# Mutating an antibody Fv against an Actinomycetota transcriptional regulator

The target was a transcriptional regulator from Actinomycetota, possibly a single domain of it.

Target sequence: MFDTDQYWVQAAPFRALVARFLDLTGLPWPLIARHAGVPPAVVHRLLYGRDGRAPGRIPSDCARRLLAVDETQLVRLARDRYR

Starting Fv, numbered sequentially along each chain: VH: EVQLQQSGAELVRPGASVKLSCTASGFTFTKVYMHWVKQRPEQGLEWIGRIRPKNGETRYAPKFQDKATITADTSSNTAYLQLSSLTSEDTAVYYCTRIEISTTLDLDYWGQGTTLTVSS VL: DIQMTQTTSSLSASLGDRVTISCRASQDVEDLVNWYQQKPDGTVKLLIYYASDLYSGVPSRFSGSGSGTDYSLTISNLEQEDIATYFCQQDGSLPLTFGGGTKVEIK

Modelled complex:
Amino acid sequence: MFDTDQYWVQAAPFRALVARFLDLTGLPWPLIARHAGVPPAVVHRLLYGRDGRAPGRIPSDCARRLLAVDETQLVRLARDRYR
Amino acid sequence: EVQLQQSGAELVRPGASVKLSCTASGFTFTKVYMHWVKQRPEQGLEWIGRIRPKNGETRYAPKFQDKATITADTSSNTAYLQLSSLTSEDTAVYYCTRIEISTTLDLDYWGQGTTLTVSS
Amino acid sequence: DIQMTQTTSSLSASLGDRVTISCRASQDVEDLVNWYQQKPDGTVKLLIYYASDLYSGVPSRFSGSGSGTDYSLTISNLEQEDIATYFCQQDGSLPLTFGGGTKVEIK
Repeated sequence: MFDTDQYWVQAAPFRALVARFLDLTGLPWPLIARHAGVPPAVVHRLLYGRDGRAPGRIPSDCARRLLAVDETQLVRLARDRYR
Repeated sequence: EVQLQQSGAELVRPGASVKLSCTASGFTFTKVYMHWVKQRPEQGLEWIGRIRPKNGETRYAPKFQDKATITADTSSNTAYLQLSSLTSEDTAVYYCTRIEISTTLDLDYWGQGTTLTVSS
Repeated sequence: DIQMTQTTSSLSASLGDRVTISCRASQDVEDLVNWYQQKPDGTVKLLIYYASDLYSGVPSRFSGSGSGTDYSLTISNLEQEDIATYFCQQDGSLPLTFGGGTKVEIK
């Protein structure tokens, strides 16, 4: 039986992680999303919510991709794009 | 409520320097970038540069690197734009504006603008 | 530097009209385009960010679209308070750059 890897995890740690990337680099949030390989709509909802409500959960594949971001590479992107 | 209150109009002579101010309220000053933008009727809007008040780090558009100095004072929640060696090309309206770091929305709040006139 | 071009510097339209303002970037800006409204008194407000996202508190008659190098702002039902100059801006790279502006007037 083949299983899907998609499940949902708590969003709050990942909202904090994205906020950390923004604070570290000064990059616009869509460039963070693109670098991580996460759909911009997911990151937008993390930061701004939907209809004024922050999401409680995000897809597990998006969470894994955000955790996989190498901060050194992200800082390099910021320097190269925002030199 | 978020406010950016800019200093009043300035009339200065060519060759002088001027320091414009932008006082922030309604948000945490150390959690933003403060930006300065120049507007002339025929040149439109030009980005001058930005400062991170938390640590004083600045970035400038190349055109303004030898013209502008951006500073910030976290004790007064005020950003400053100093313009040196003024010429008629510096006659413009100058805006301060911010980007909140934790959301990194673009320039979402703007000051009211400060008119600078450089005339002999 | 990335140039942002608004070929229409001024337009006149009637109340209730659908108005579309165009903006072209000199290279792909990856949807990192914002739109601002400057009222005649000089007041500047953010309308649209990330090409198509509506900023909080902005009336829903404003919308943005586009990709790559071609972007537009649409006002679906022009109102008197929409008399202003509209600017596009890219933040894909520094220096940040603005279009030349499109002034909207009521005829």

All structures and binding effects described here were computed, not measured.

## Light-chain loops and CDR-H2

Design 1 combined heavy-chain p.Arg59Phe with light-chain p.Leu32Gln and p.Leu94Phe. Arg59 and Leu94 had contacted target Tyr82, while Leu32 had covered target Pro28, Pro30 and Leu31. The combination was predicted to weaken binding greatly. No reliable pose emerged, although a polar glutamine plausibly suited that nonpolar patch poorly.

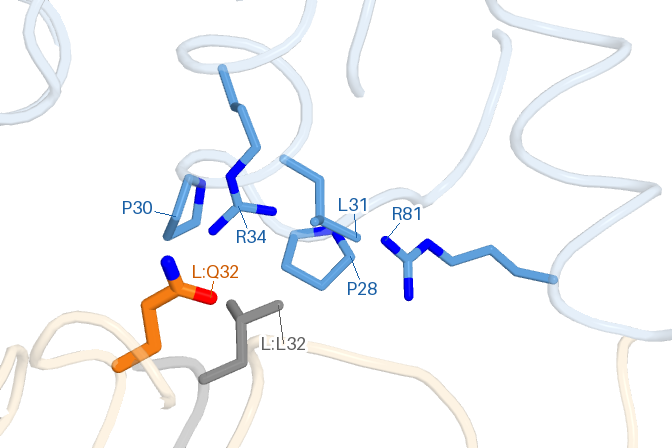
Light-chain p.Leu32Gln, with the old side chain gray, the new one orange, and target Pro28, Pro30, Leu31, Arg34 and Arg81 blue. The close-ups each come from a single predicted structure, whose polar contacts are dashed; the text counts only contacts that most of the models share.

Design 2 made light-chain p.Leu32Asp and p.Tyr50Ile, replacing the same leucine and a tyrosine that lay against target Trp29, Pro30 and Pro40. It was computed to be highly unfavorable. The Fv could not be placed with confidence; adding charge and removing a ring probably spoiled the fit around the prolines.

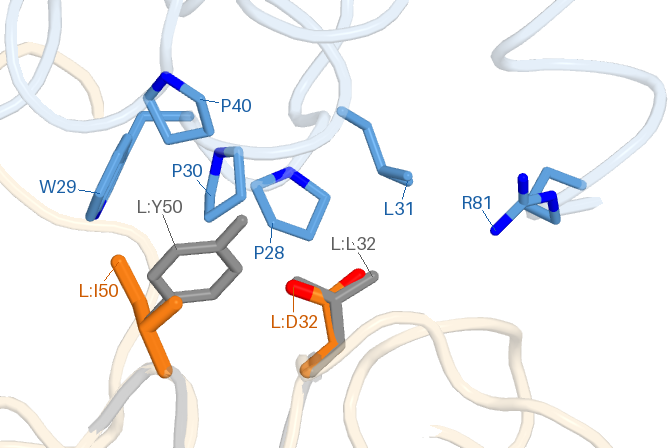
Light-chain p.Tyr50Ile and p.Leu32Asp, overlaid on the earlier pose, near target Pro28, Trp29, Pro30 and Pro40.

Design 3 introduced heavy-chain p.Arg50Phe with light-chain p.Tyr50Trp and p.Asp91Leu. Arg50 had grazed target Gly26 and Tyr82, Tyr50 had covered the target's Pro30 region, and the Asp91 backbone had hydrogen-bonded to Tyr82. These mutations were predicted to destabilize the complex severely. Without a dependable pose, the cause remained unclear.

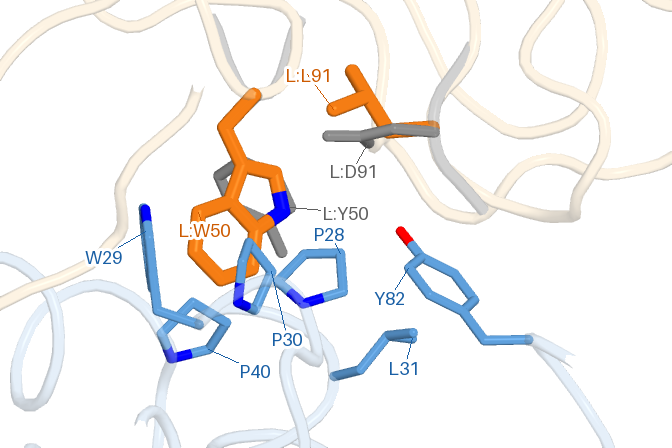
Light-chain p.Tyr50Trp and p.Asp91Leu, overlaid on the earlier pose, near target Trp29, Pro30, Pro40 and Tyr82.

Design 4 paired heavy-chain p.Arg52Lys with light-chain p.Leu94Arg. Arg52 had formed a salt bridge and hydrogen bond with target Asp23, and Leu94 had rested on target Tyr82. The pair was predicted to strengthen binding, replacing the starting Fv as the best design so far. Lysine kept both Asp23 interactions. Arg94 hydrogen-bonded to Tyr82 and lay against target Arg81 despite their like charges. Some polar contacts disappeared elsewhere, but heavy-chain Thr104 and Leu105 gained contacts with target Gly26, Leu27 and Pro30, perhaps compensating.

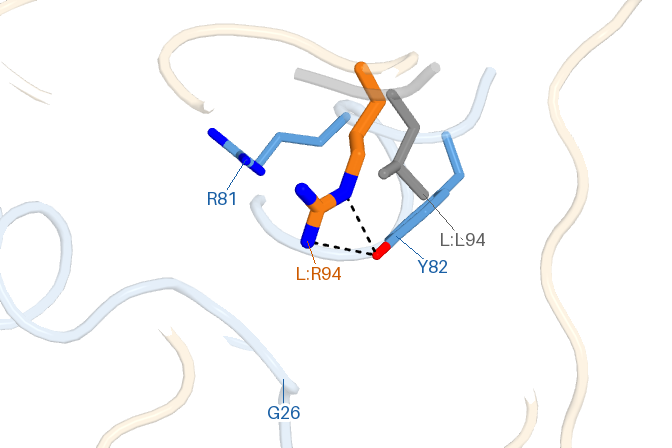
Light-chain p.Leu94Arg beside target Gly26, Arg81 and Tyr82.

## Around target Arg34, Tyr48 and Tyr82

Design 5 added heavy-chain p.Arg59Leu and light-chain p.Glu30Trp to design 4. Arg59 had touched target Tyr82, and Glu30 had held target Arg34 through a salt bridge and a backbone hydrogen bond. Predicted binding weakened sharply. Leucine still reached Tyr82, but tryptophan merely leaned on Arg34, and light-chain Tyr49 lost its hydrogen bond to target His44. The missing charge pair was a likely contributor.

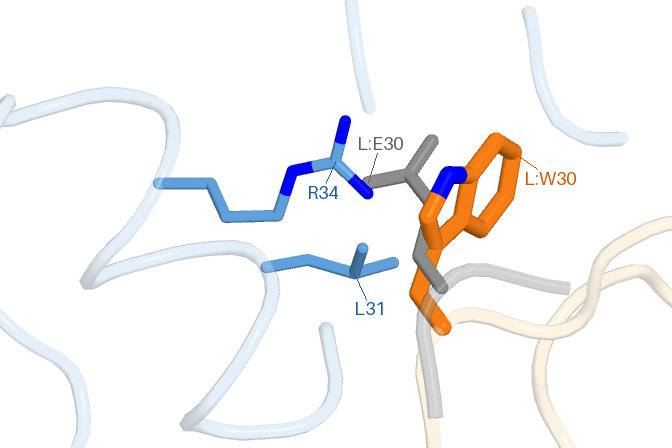
Light-chain p.Glu30Trp beside target Leu31 and Arg34.

Design 6 carried heavy-chain p.Arg59Asp and p.Thr104Tyr with light-chain p.Tyr49Arg. Arg59 had met target Tyr82, and Tyr49 target His44 and Tyr48. Thr104 had nestled against target Leu22 and Gly26, hydrogen-bonding to the Leu27 backbone. The set was computed to be strongly unfavorable. Asp59 and Tyr104 made only glancing contacts, and Arg49 kept Tyr48 but lost the His44 hydrogen bond. Tyrosine may have been too bulky for the threonine's niche.

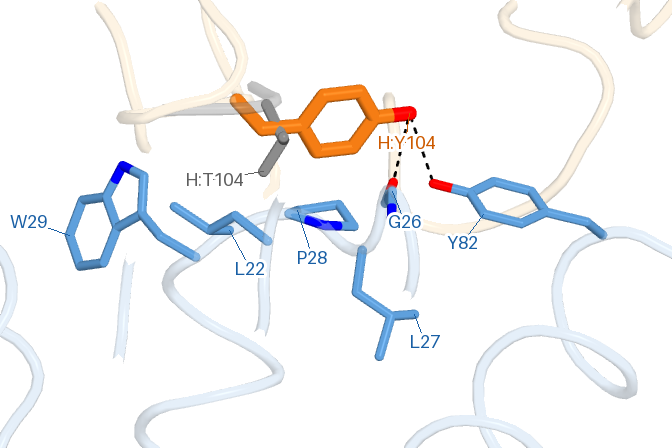
Heavy-chain p.Thr104Tyr near target Leu22, Gly26, Leu27, Pro28 and Trp29.

Design 7 combined heavy-chain p.Asp106Arg with light-chain p.Glu30Asp and p.Ser93Asp. Asp106 had hydrogen-bonded to target Tyr48, Glu30 had paired with target Arg34, and Ser93 had brushed target Arg81. A large destabilization was predicted. Asp30 kept the salt bridge without the backbone hydrogen bond, Arg106 lost the Tyr48 bond, and Asp93 gained nothing. Light-chain Tyr49 and Tyr50 also lost packing, suggesting a wider disturbance.

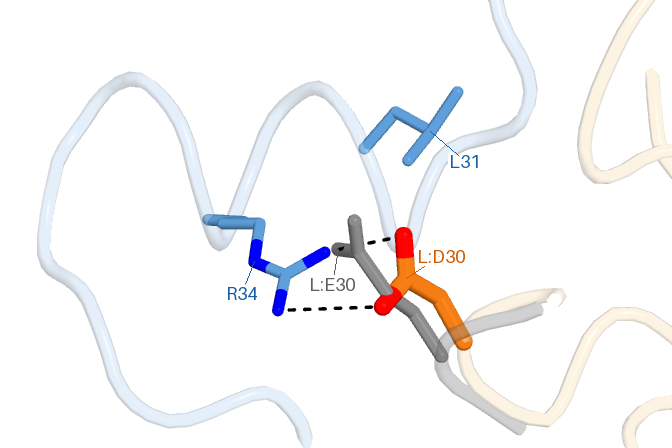
Light-chain p.Glu30Asp beside target Leu31 and Arg34.

## CDR-H3 and the target's Pro28–Pro30 segment

Design 8 made heavy-chain p.Ile101Gln and p.Leu105Ile. Ile101 had touched target Asp23, and Leu105 had spanned target Pro28, Trp29 and Pro30. The mutations were predicted to weaken binding. Glutamine added a hydrogen bond to Asp23, but the β-branched Ile105 no longer reached Pro28. The new bond may not have repaid the lost packing.

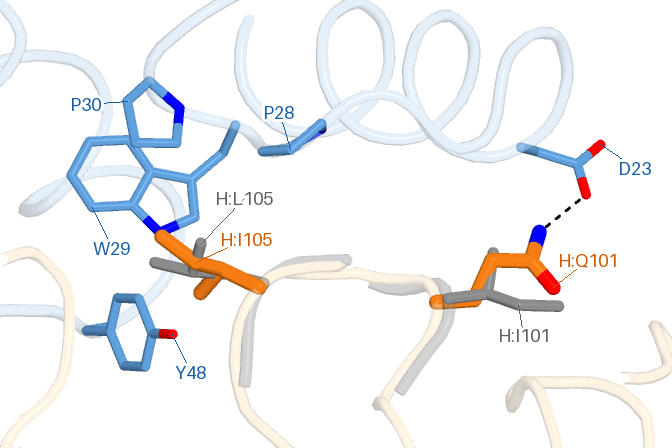
Heavy-chain p.Leu105Ile and p.Ile101Gln near target Asp23, Pro28, Trp29 and Pro30.

Design 9 joined heavy-chain p.Leu105Ser to light-chain p.Asp31Glu and p.Ser93Tyr. Leu105 had covered that same segment, while Asp31 and Ser93 had scarcely reached target Arg34 and Arg81, respectively. The result was computed to be favorable and became the best design so far. Glu31 formed a salt bridge with Arg34, and Tyr93 lay against Arg81, which switched its salt bridge from light-chain Asp91 to Glu30. The longer reach of the two light-chain replacements probably outweighed the packing that Ser105 gave up.

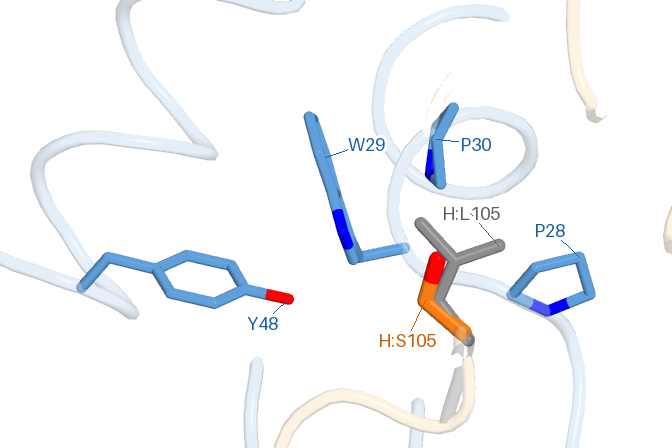
Heavy-chain p.Leu105Ser near target Pro28, Trp29, Pro30 and Tyr48.

Design 10 added heavy-chain p.Ser105Lys and light-chain p.Asp91Glu to design 9. Ser105 had skimmed target Pro28, Trp29 and Tyr48, and Asp91 target Pro28 and Tyr82. The pair was predicted to destabilize the complex. Lysine settled against Tyr48 and the Glu91 backbone hydrogen-bonded to Tyr82, so the contacts did not explain the decline.

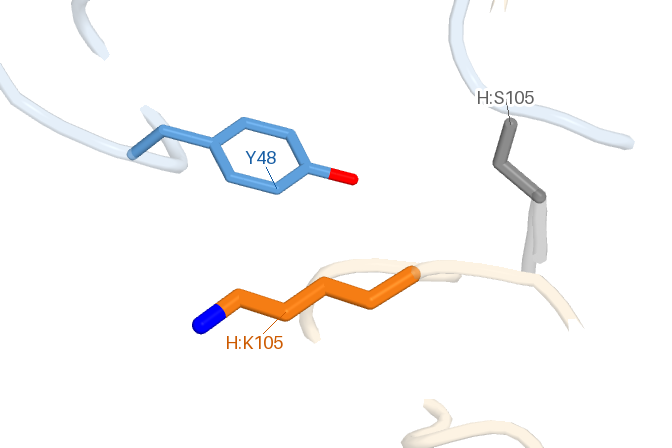
Heavy-chain p.Ser105Lys beside target Tyr48, with the earlier Fv overlaid on the new pose.

Design 11 paired heavy-chain p.Tyr33His with light-chain p.Tyr50Glu. Tyr33 had lightly touched target Leu22, Asp23 and Gly26; Tyr50 had covered target Trp29, Pro30 and Pro40 and hydrogen-bonded to Arg34. Binding was predicted to weaken markedly. His33 gained a hydrogen bond to Asp23, but Glu50 lost Pro40 and Arg34, and the salt bridges of heavy-chain Lys52 and light-chain Glu31 vanished. A carboxylate was probably a poor substitute for a ring on this nonpolar surface.

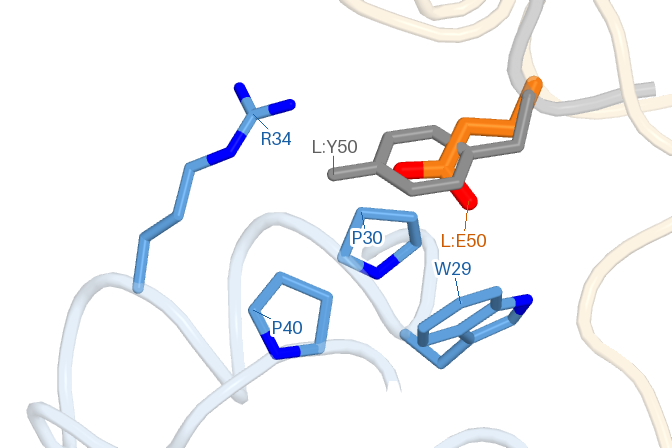
Light-chain p.Tyr50Glu near target Trp29, Pro30, Arg34 and Pro40.

## The target's Gly26 loop and neighboring surfaces

Design 12 combined heavy-chain p.Thr104Asn with light-chain p.Asp91Tyr and p.Arg94Leu. Thr104 had touched target Leu22 and Gly26 and bonded to Leu27; Asp91 had grazed target Pro28 and Tyr82; Arg94 had engaged target Arg81 and Tyr82. Predicted to stabilize the complex, this became the best design so far. Asn104 hydrogen-bonded to the backbones of Leu22, Gly26 and Leu27. Tyr91 covered Pro28 and bonded through its backbone to Tyr82, while the restored Leu94 kept the arginine's contacts. An amide, both donor and acceptor, plausibly suited the exposed target backbone, though no mutation was tested alone.

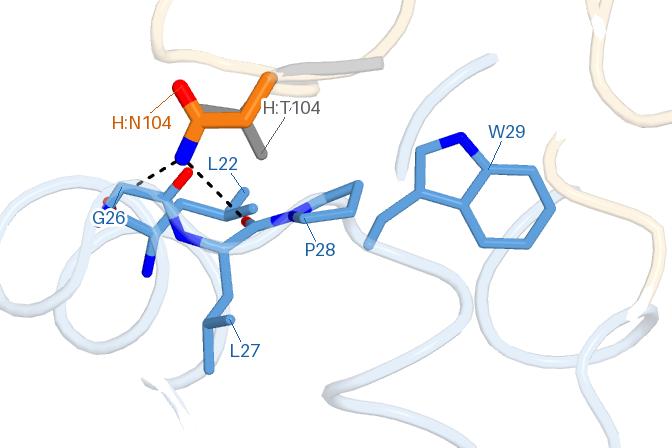
Heavy-chain p.Thr104Asn near target Leu22, Gly26 and Leu27.

Design 13 added heavy-chain p.Arg50Glu and p.Thr103Phe and light-chain p.Tyr93Ala to design 12. The old residues had rested on target Tyr82, Tyr48 and Arg81, respectively. The change was computed to be unfavorable. Phe103 kept a backbone bond to target Trp29 and reached Leu47, but Glu50 made no lasting contact and Ala93 very little. Losses at the target's C-terminus probably outweighed the gain.

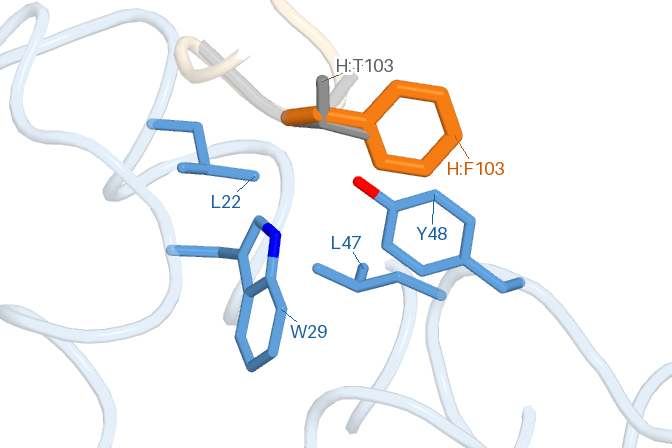
Heavy-chain p.Thr103Phe near target Leu22, Trp29, Leu47 and Tyr48.

Design 14 made heavy-chain p.Asn104Gly and light-chain p.Leu32Asp. Asn104 had gripped the target backbone around Gly26, and Leu32 had covered target Pro28, Pro30 and Leu31. Much weaker binding was predicted. Glycine lost the hydrogen bonds, and heavy-chain Ile101 and Thr103 lost contacts too. Asp32 traded nonpolar packing for a salt bridge with target Arg34, apparently too little compensation.

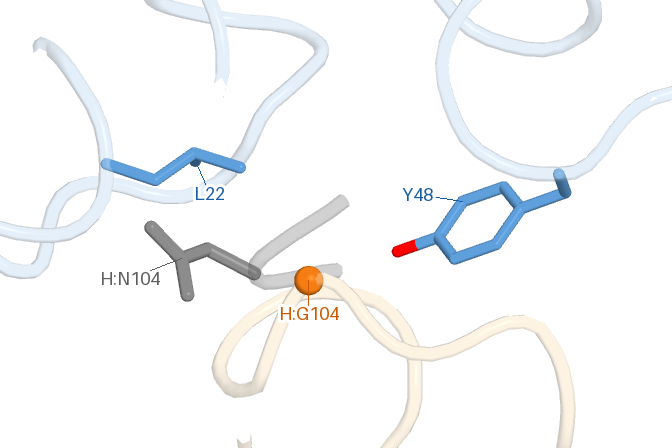
Heavy-chain p.Asn104Gly near target Leu22 and Tyr48, with the earlier Fv overlaid on the new pose.

Design 15 carried heavy-chain p.Ser105Thr and p.Asp106Leu with light-chain p.Tyr93Phe. Both heavy-chain residues had sat loosely near target Tyr48, and Tyr93 had lain against target Arg81. The mutations were predicted to destabilize the complex. Thr105 and Leu106 remained peripheral and Phe93 kept the Arg81 contact, leaving no evident structural explanation.

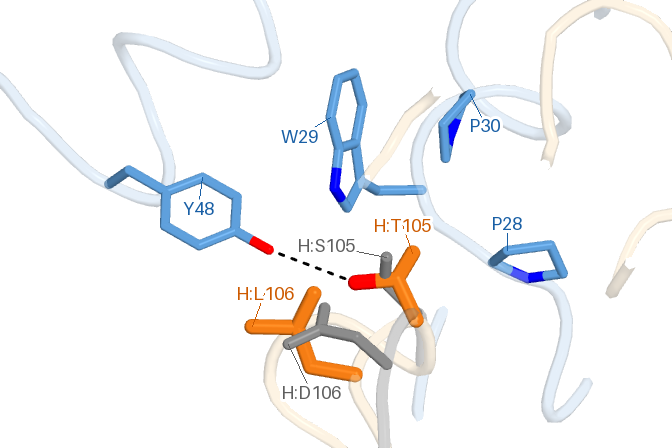
Heavy-chain p.Ser105Thr and p.Asp106Leu near target Pro28, Trp29, Pro30 and Tyr48.

Design 16 combined heavy-chain p.Thr103Tyr with light-chain p.Leu32Phe and p.Asp53His. Thr103 had contacted target Trp29 and Tyr48, Leu32 had covered the target's proline patch, and Asp53 had brushed target His44. The outcome was computed to be unfavorable. Tyr103 reached target Leu47 and His53 settled against His44, but Phe32 lost target Pro28 and heavy-chain Asn104 lost its bond to target Gly26. The larger rings may have displaced well-fitted contacts.

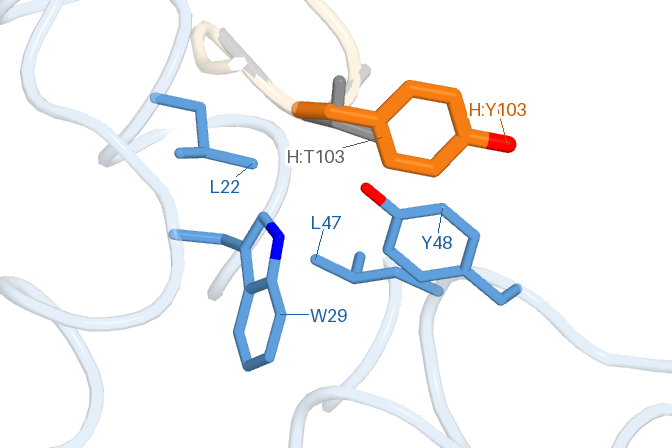
Heavy-chain p.Thr103Tyr near target Leu22, Trp29, Leu47 and Tyr48.

## The whole interface

Design 12 was the best overall and was predicted to bind far more strongly than the starting Fv. It carried heavy-chain p.Arg52Lys, p.Thr104Asn and p.Leu105Ser with light-chain p.Asp31Glu, p.Asp91Tyr and p.Ser93Tyr.

Final Fv: VH: EVQLQQSGAELVRPGASVKLSCTASGFTFTKVYMHWVKQRPEQGLEWIGRIKPKNGETRYAPKFQDKATITADTSSNTAYLQLSSLTSEDTAVYYCTRIEISTNSDLDYWGQGTTLTVSS VL: DIQMTQTTSSLSASLGDRVTISCRASQDVEELVNWYQQKPDGTVKLLIYYASDLYSGVPSRFSGSGSGTDYSLTISNLEQEDIATYFCQQYGYLPLTFGGGTKVEIK

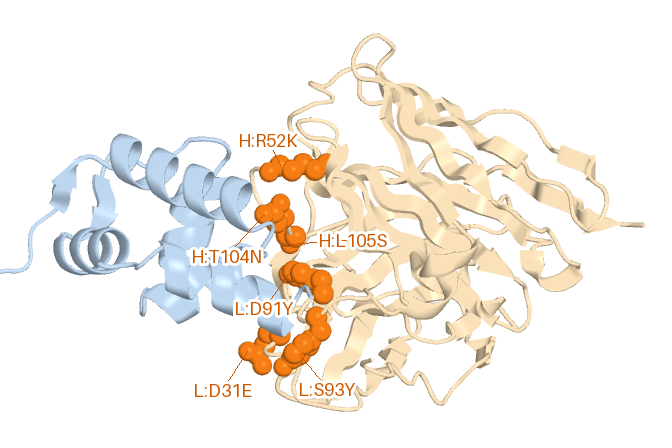
The final complex, with the target pale blue, the Fv pale orange and side chains that differ from the start as orange spheres.

Because mutations came in groups, individual preferences remained inferences. In the light chain, the predictions favored Leu32, Tyr50 and Tyr91 over the target's nonpolar Pro28–Leu31 segment, and glutamates at 30 and 31 facing target Arg34. Light-chain Tyr93 and Leu94 supplied packing against target Arg81 and Tyr82.

In the heavy chain, they favored a compact amide at 104 for the target backbone around Gly26, with small polar neighbors at 103 and 105. Lysines at 52 and 54 paired with target Asp23, and arginines at 50 and 59 met target Tyr82.

The predictions disfavored designs with polar or charged replacements for light-chain Leu32, substitutions of light-chain Glu30 or Tyr50, loss of either heavy-chain arginine, or aromatic rings at heavy-chain 103 or 104.